The target is a type II toxin-antitoxin system VapC family toxin.

Target sequence: MSCWVRSAFLRSLSLRGCSGMSRVNFVLDTSVFIEHIVENAPFRSKAEELLRRGMRRETSVFVIPQVLSETLYVSSRIYRFAGVEEFNEKALEYVMWIAESFNVYDPVSLYVNAGELRKRLGIALTDCYVIASAEALGAKAVFARPEKEMLRVMGSVRDVVLFLAET

Starting antibody Fv, numbered sequentially along each chain: VH: QVQLVESGGGLVQPGRSLRLSCAASGFDYLELFDHWVRQVPGKGLEWVSGISYDGNLKVYADFVKGRFTIARDNAKNSLFLQMNSLRAEDTALYYCAKLILIREGGFIFLFVWGQGTTVTVSS VL: AIQMTQSPSSLSASVGDRVTITCRTSQTIDNDLNWYQQKPGKAPKLLIYDASNLHSGVPSRFSGSGYGTDFTLTISSLQPEDFATYFCQQLGSGPRAFGQGTKVEIK

The predicted pose of the binder on its target:
């Protein structure tokens, strides 16, 4: 059995069959779900594999309410622009599927911790929620790719954040 | 950083055909919907045709319906417009345009344009 | 199909003037409207996205507002480089995604 790390994505997944290894938990950013629903997205297959393993409970996948809300409005617009007639219903069905399939994480301490992280890092508040959740859960915060703001603070968040683009 | 390059324009006689191509380059975006838009010098923009990123929805302006066909090749990231039975009034600068999604703090939907390729239909 | 009406079709203004251009749609499009500047012989350049957000690198004298069916582009103090054609665009599939344009000319 190999515990090799060909990519950050493979390294971050549960290493089933590796003696003495614990399973890694994930908190997913909105960008992971957007990669999943756009057919030609460059990291769609990686997003799909991560979600599939989480659905099978091979890994523990968490989602926060702020990401559910953001996913709703972004996916609804994606479907509308793609010409889907019942675009908001399709977006709602997708978000409800996420909420039913994975662990919704929403303790009161999250709001305080995300606010403090916002003060320290100066990045988007939603990103702070995802990162604060991952810190509290001992999990990895998964994003599709690094943004300018994230790159600026990588020295502070490197141990917590994973990018599909780097797997 | 997204760049679109149109090709295939030229001078043709009425009744003939042309095939326009659009090659896209650049990274860090998702493609949602592609368009052909034309502009007669000194006039406004005329939407010609569009195609969804999965190819399942193709739409055409009434003045080109039955004569023009839009297509994508996702493997080559290329967009095409087959223009048949060309008429003098089809003379215009033809733009390729893409609706893309980028992430800069939030999710931003942008319409990106090429520089255009000129189609001239005359005897 | 969503109809888009842009007004005025043209206007004359002097450097330093405040310019206001409007776009109206036949159905609500929430805030899914962009504003563009186009100079002769050039491709359109994005100014405002999602009705009110200034695109990166665009001067702060440009602003947008609106939600639903009524939208406004404002240039607070017109500069020499701002003489161009401006148009609105609703995002989405289907025909007639563009306003007809407003030509801003030097007085």
């Amino acid at each position: 059995m190999s515990c090799w790390v060909r990519s950050a994505f493979l390294r971050s997944l549960s290493l089933r069959g590796c003696s003495g290894m614990s399973r890694v938990n994930f908190v997913l950013d909105t960008s992971v779900f957007i990669e999943h629903i756009v057919e030609n997205a460059p990291f769609r297959s990686k997003a799909e594999e991560l979600l599939r393993r989480g659905m099978r409970r091979e890994t523990s996948v968490f989602v926060i309410p702020q990401v559910l809300s953001e996913t709703l409005y972004v996916s609804s617009r994606i479907y509308r622009f793609a010409g889907v007639e019942e675009f908001n219903e399709k977006a709602l069905e997708y978000v409800m599927w996420i909420a039913e399939s994975f662990n919704v994480y929403d303790p009161v301490s999250l709001y305080v911790n995300a606010g403090e992280l916002r003060k320290r890092l100066g990045i988007a508040l939603t990103d702070c929620y995802v990162i604060a959740s991952a810190e509290a859960l001992g999990a990895k915060a998964v994003f599709a790719r690094p943004e300018k703001e994230m790159l600026r603070v990588m020295g502070s968040v490197r141990d917590v954040v994973l990018f599909l683009a780097e797997t | 950083q997204v760049q679109l390059v149109e090709s295939g324009g030229g001078l043709v006689q009425p009744g003939r055909s042309l095939r326009l191509s659009c090659a896209a380059s650049g990274f860090d975006y998702l493609e949602l919907f592609d368009h052909w838009v034309r502009q007669v010098p000194g006039k406004g923009l005329e939407w010609v045709s569009g195609i969804s990123y999965d190819g399942n929805l193709k739409v055409y302006a009434d003045f080109v319906k039955g004569r023009f066909t839009i297509a994508r090749d996702n493997a080559k990231n290329s967009l095409f417009l087959q223009m048949n039975s060309l008429r003098a009034e089809d003379t215009a600068l033809y733009y390729c345009a893409k609706l893309i999604l980028i992430r800069e703090g939030g999710f931003i939907f942008l319409f990106v344009w090429g520089q255009g390729t000129t189609v001239t239909v005359s005897s | 199909a969503i109809q888009m009406t842009q007004s005025p079709s043209s206007l004359s203004a002097s450097v330093g003037d405040r310019v206001t251009i409007t776009c109206r749609t036949s159905q609500t499009i929430d805030n899914d409207l962009n504003w563009y500047q186009q100079k002769p012989g050039k491709a359109p350049k994005l100014l405002i996205y999602d009705a009110s957000n200034l695109h990166s690198g665009v001067p702060s004298r440009f602003s947008g507002s609106g939600y639903g069916t009524d939208f406004t582009l404002t240039i607070s103090s017109l500069q020499p480089e701002d003489f161009a054609t401006y148009f609105c665009q609703q995002l989405g599939s289907g025909p007639r995604a563009f306003g007809q344009g407003t030509k801003v000319e030097i007085k």

All structures and outcomes described here are computed predictions rather than measurements.

Trial 1 makes heavy-chain L30E/R103G, and the predicted binding verdict is unfavorable against the baseline, here the starting design. Heavy-chain R103 forms salt bridges with target D29, D127 and E147, all of which glycine gives up. Heavy-chain L30 rests on target A41; glutamate also reaches V38 and P42 but brings a negative charge near E35. Both edits plausibly suit this acidic surface poorly, and neither is kept.

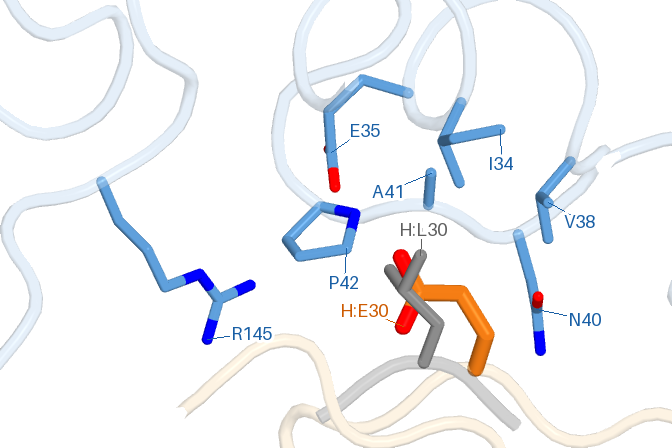
Heavy-chain L30E near target E35, V38, A41 and P42, with the old side chain gray, the new one orange and target residues blue. Only one of the repeated predictions is pictured each time, with dashes for its possible hydrogen bonds; a bond that most other predictions lack is treated as absent in the text.

Trial 2 combines heavy-chain L101W with light-chain D32W. Relative to the baseline, the pair is predicted to strongly disfavor complex formation and is discarded. Heavy-chain L101 lies against target I78, whereas tryptophan meets S31 and I34. Heavy-chain F107 loses those same two contacts, which suggests crowding. Light-chain W32 lies against target R77, R80 and F81 but cannot reproduce the aspartate's salt bridges to the two arginines.

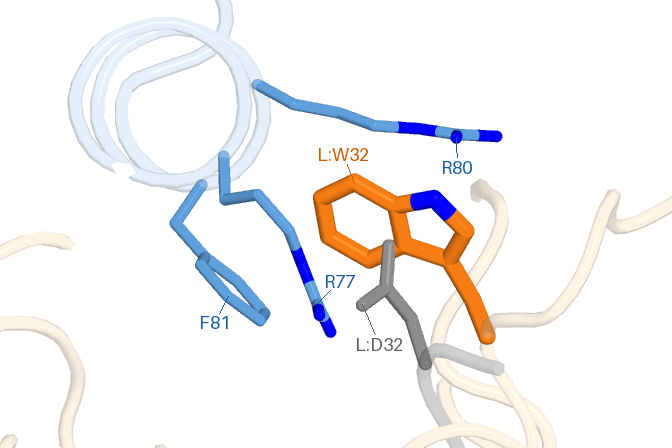
Light-chain D32W with target R77, R80 and F81.

Trial 3 introduces heavy-chain Y53R/L99M. In the modelled complex, this variant binds about as favorably as the baseline, which stays in place. Heavy-chain position 53 exchanges packing against target E39 and N40 for a hydrogen bond to the N40 backbone, while heavy-chain M99 preserves the leucine's contact with target F81. The exchanges appear to balance.

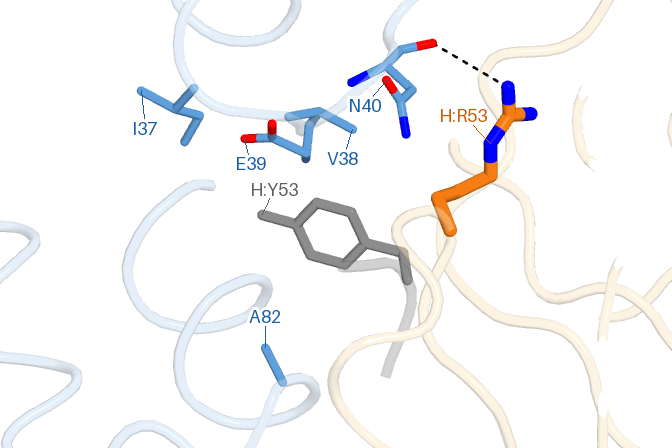
Heavy-chain Y53R beside target E39 and N40.

Trial 4 tests heavy-chain L32M/F107M. The model suggests that affinity stays about where it was, and the edits are not adopted. Heavy-chain M32 retains the contact with target I78 and adds V38 and F81. Heavy-chain M107 covers the same target residues as phenylalanine (T30, S31, I34, E70 and V74) and adds a backbone hydrogen bond to E70. A long hydrophobic side chain may therefore serve here without being aromatic.

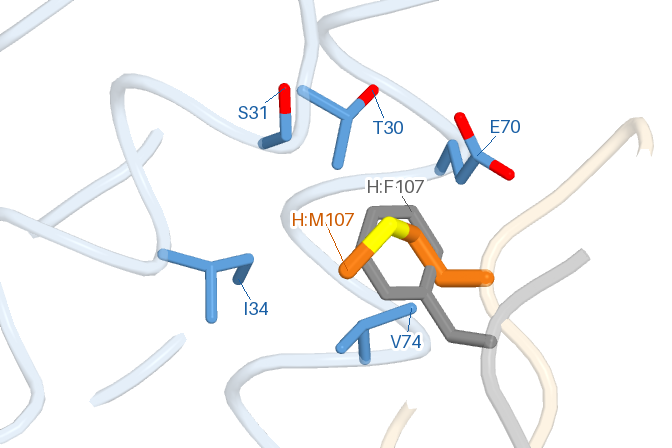
Heavy-chain F107M among target T30, S31, I34, E70 and V74.

Trial 5 makes heavy-chain Y53F/L101W, which amounts to a large predicted downgrade to binding and is set aside. Without its hydroxyl, heavy-chain residue 53 leaves target E39 and N40 and finds no stable partner. Heavy-chain W101 again moves from target I78 to I34, and heavy-chain F107 again loses target S31. Two large setbacks sharing L101W suggest that tryptophan is too bulky here, although neither isolates it.

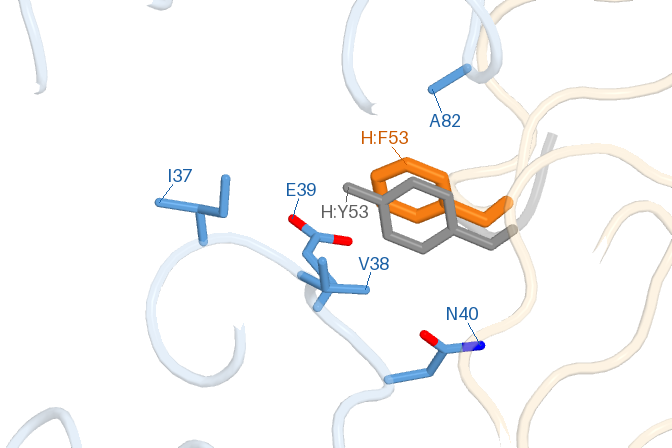
Heavy-chain Y53F near target V38, E39 and N40.

Trial 6 yields the heavy-chain L99F/G105R variant, which is predicted to bind worse and is dropped. Heavy-chain F99 touches target F81 as leucine does. Heavy-chain G105 only grazes target A124 and E147; arginine gains a salt bridge to E149 and a hydrogen bond to the G122 backbone, but approaches target R118. Repulsion there, or the bulk of the new phenylalanine, may outweigh the added bonds.

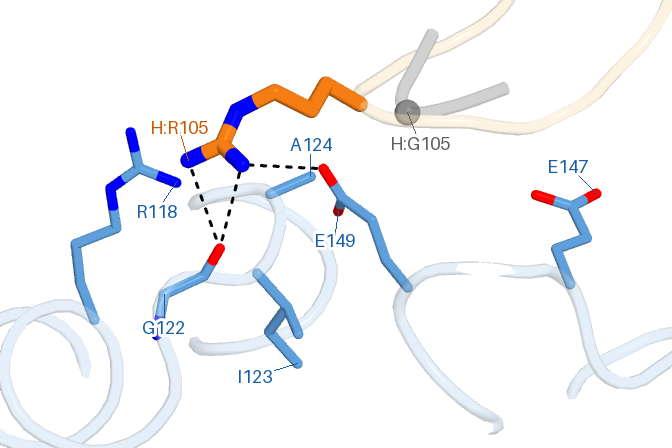
Heavy-chain G105R with target R118, G122 and E149.

Trial 7 pairs heavy-chain R103P with light-chain L91D. The computed binding verdict is strongly unfavorable, so the baseline stands. Like glycine, proline forfeits the salt bridges to target D29, D127 and E147, and it may also constrain CDR-H3. Light-chain D91 keeps the contact with target F81 and adds a backbone hydrogen bond to R80, but light-chain D32 loses F81. A carboxylate is probably a poorer neighbor than leucine for that ring.

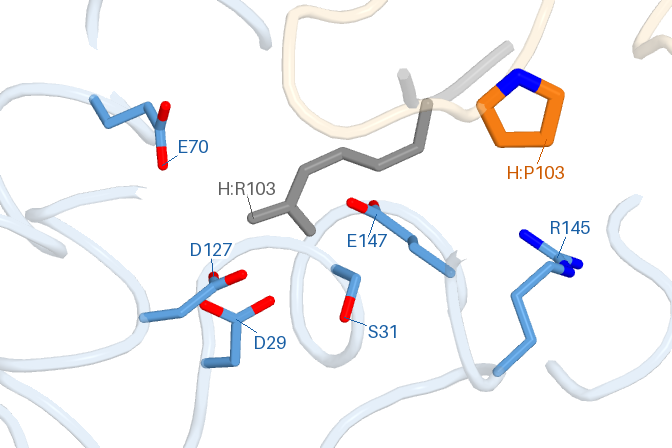
Heavy-chain R103P near target D29, D127 and E147.

Trial 8 introduces heavy-chain D28W/L30F, which in the prediction seems to disfavor complex formation relative to the baseline and is not retained. Heavy-chain D28 brushes target R145, whereas tryptophan makes no lasting contact. Heavy-chain residue 30 shifts from target A41 to V38. Removing an acid near an arginine may matter, but these small contact changes do not clearly explain the result.

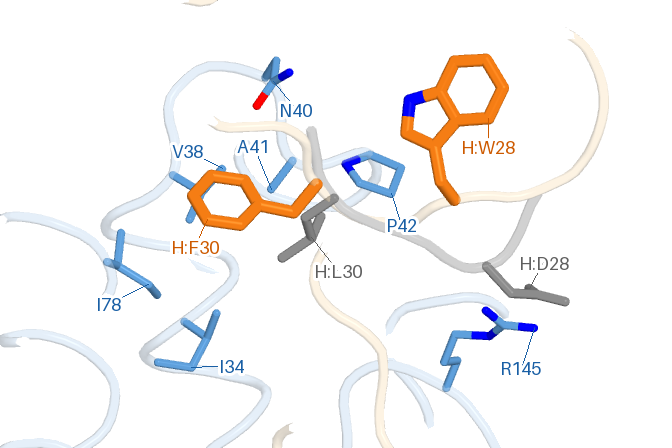
Heavy-chain D28W/L30F with target V38, A41 and R145.

Trial 9 combines heavy-chain L30P with light-chain D32E. In the computed complex, the variant binds about as well as the baseline and does not replace it. Proline holds the contact with target A41 and adds V38. Glutamate no longer packs against target F81 but preserves the salt bridges to R77 and R80, consistent with charge mattering more than length at light-chain position 32.

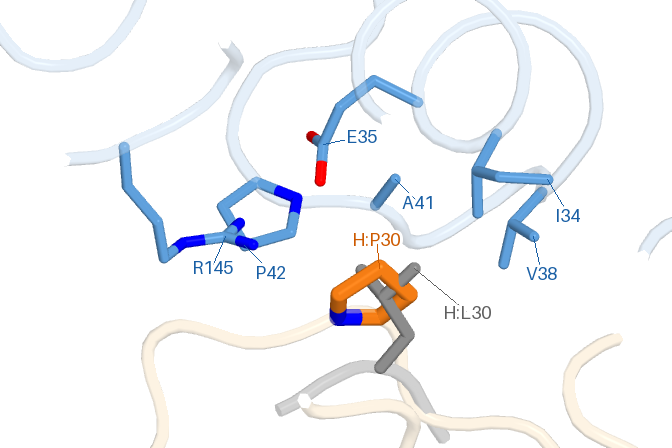
Heavy-chain L30P beside target V38 and A41.

Trial 10 tests heavy-chain F33M/R103K. The model suggests higher affinity than before, and this variant becomes the baseline. Lysine maintains the arginine's salt bridges to target D29, D127 and E147. Heavy-chain F33 rests on target A82, whereas methionine only skims F81. Elsewhere, heavy-chain D28 gains a backbone hydrogen bond to target R145, light-chain S93 meets target R80, and light-chain R96 hydrogen-bonds to the backbone of target F81. The gain may reflect this wider settling of the interface, and neither edit can be credited alone.

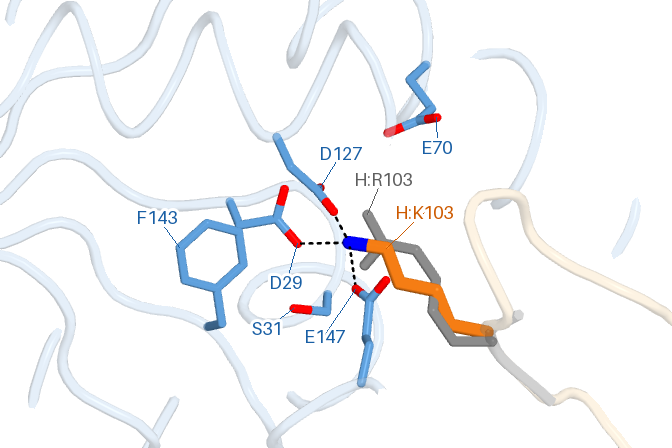
Heavy-chain R103K among target D29, D127 and E147.

Trial 11 pairs heavy-chain F109Q with light-chain D32Y. Together they are a large downgrade to predicted binding and are rejected. Heavy-chain F109 lies against target R77, I78 and F81, while glutamine offers only a hydrogen bond to R77. Light-chain Y32 touches target R80 but loses both salt bridges. The pair probably weakens both the nonpolar fit and the charge pairing along one target helix.

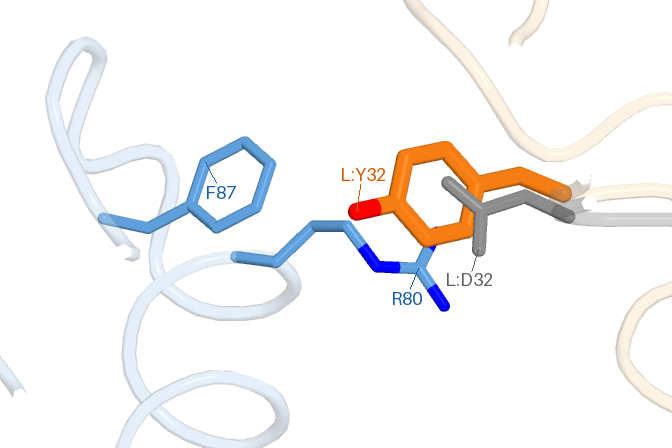
Light-chain D32Y near target R80 and F87, with the old binder laid onto the new pose.

Trial 12 gives the heavy-chain D28M/F107V variant, which is expected to bind far worse and is dropped. In the current baseline, heavy-chain D28 makes a salt bridge and a backbone hydrogen bond to target R145; methionine has no persistent partner. Heavy-chain V107 retains only target V74, giving up T30, S31, I34 and E70. Valine seems too short for the patch that phenylalanine and methionine both span, although either edit could contribute.

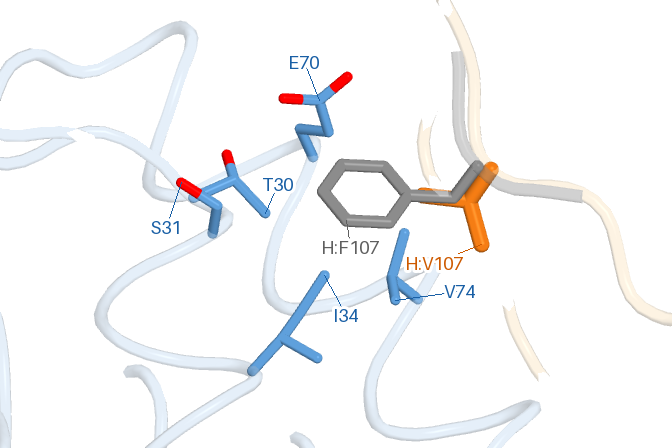
Heavy-chain F107V with target T30, S31, I34, E70 and V74.

Trial 13 combines heavy-chain L32I with light-chain G94F. The predicted binding verdict is favorable, and both edits enter the baseline. Heavy-chain L32, by now against target V38, gives way to an isoleucine against I78. Light-chain G94 has no stable contact, whereas phenylalanine covers target G83, whose lack of a side chain should let a ring approach closely. Heavy-chain M33 and S52 also meet target A82. Added packing around this helix end may outweigh the lost backbone hydrogen bonds to target N40 and R145, but the edits' separate shares are unknown.

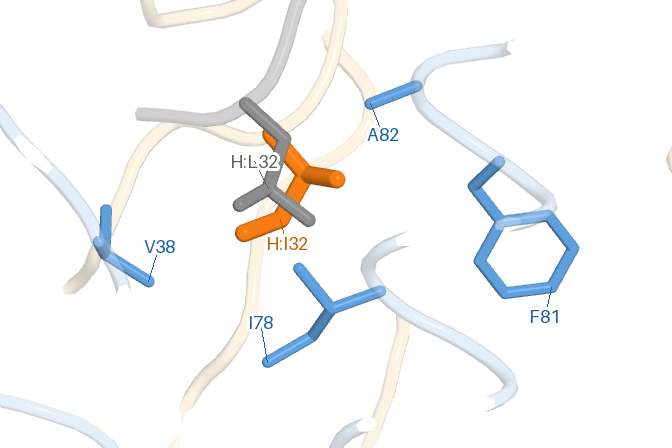
Heavy-chain L32I near target V38, I78, F81 and A82.

Trial 14 makes heavy-chain D54N/F109W, which is predicted to leave complex formation essentially unaffected, so the baseline is retained. Asparagine keeps the contact with target E39 while removing a close pairing of like charges. Tryptophan holds target R77, I78 and F81 but loses V74, and heavy-chain E104 comes near the similarly charged target E147. Relief in one place may be offset in others.

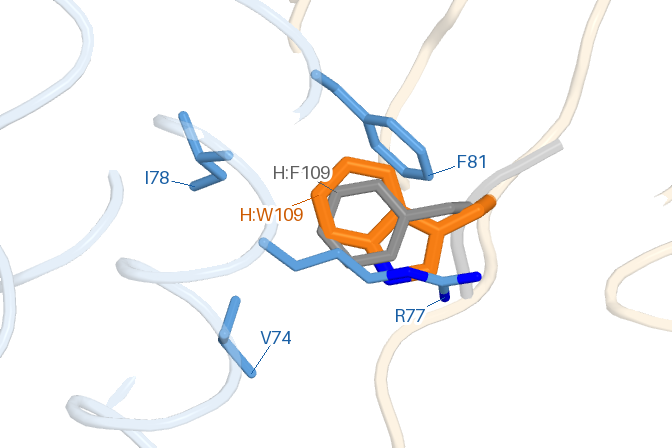
Heavy-chain F109W with target V74, R77, I78 and F81.

The best design overall comes from trial 13. It carries heavy-chain L32I/F33M/R103K and light-chain G94F, has a confidently modelled interface, and is predicted to bind far better than the start.

Final design: VH: QVQLVESGGGLVQPGRSLRLSCAASGFDYLEIMDHWVRQVPGKGLEWVSGISYDGNLKVYADFVKGRFTIARDNAKNSLFLQMNSLRAEDTALYYCAKLILIKEGGFIFLFVWGQGTTVTVSS VL: AIQMTQSPSSLSASVGDRVTITCRTSQTIDNDLNWYQQKPGKAPKLLIYDASNLHSGVPSRFSGSGYGTDFTLTISSLQPEDFATYFCQQLGSFPRAFGQGTKVEIK

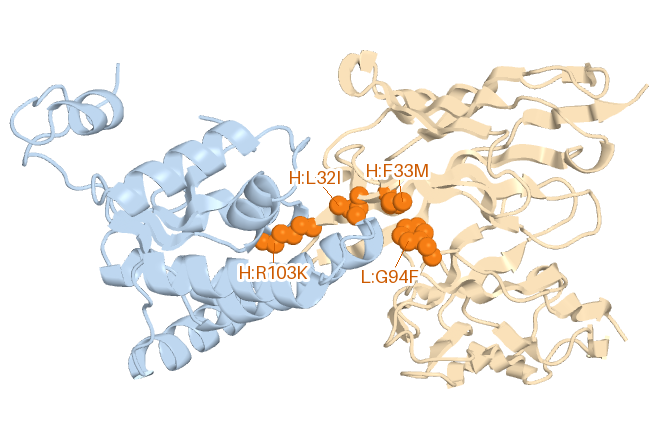
The whole final complex, with the target pale blue, the binder pale orange and side chains that differ from the start as orange spheres.

For this target, the predictions favor matched charges around a hydrophobic center, although the paired edits make each preference an inference. Heavy-chain position 103 is best served by lysine or arginine facing target D29, D127 and E147. Light-chain position 32 calls for an acid facing target R77 and R80, supported by light-chain D50, and heavy-chain D28 appears worth keeping near target R145.

Heavy-chain position 107 favors phenylalanine or methionine, long enough to span target T30, S31, I34, E70 and V74. Heavy-chain position 109 favors an aromatic ring against target R77, I78 and F81. Heavy-chain I32, M33, L99 and L101, with light-chain L91 and F94, complete the nonpolar cover over target I78, F81, A82 and G83. The predictions argue against removing the main salt bridges, shortening heavy-chain residue 107 to valine, making heavy-chain residue 109 polar, crowding heavy-chain position 101 with tryptophan, or introducing a charge beside a like charge on the target.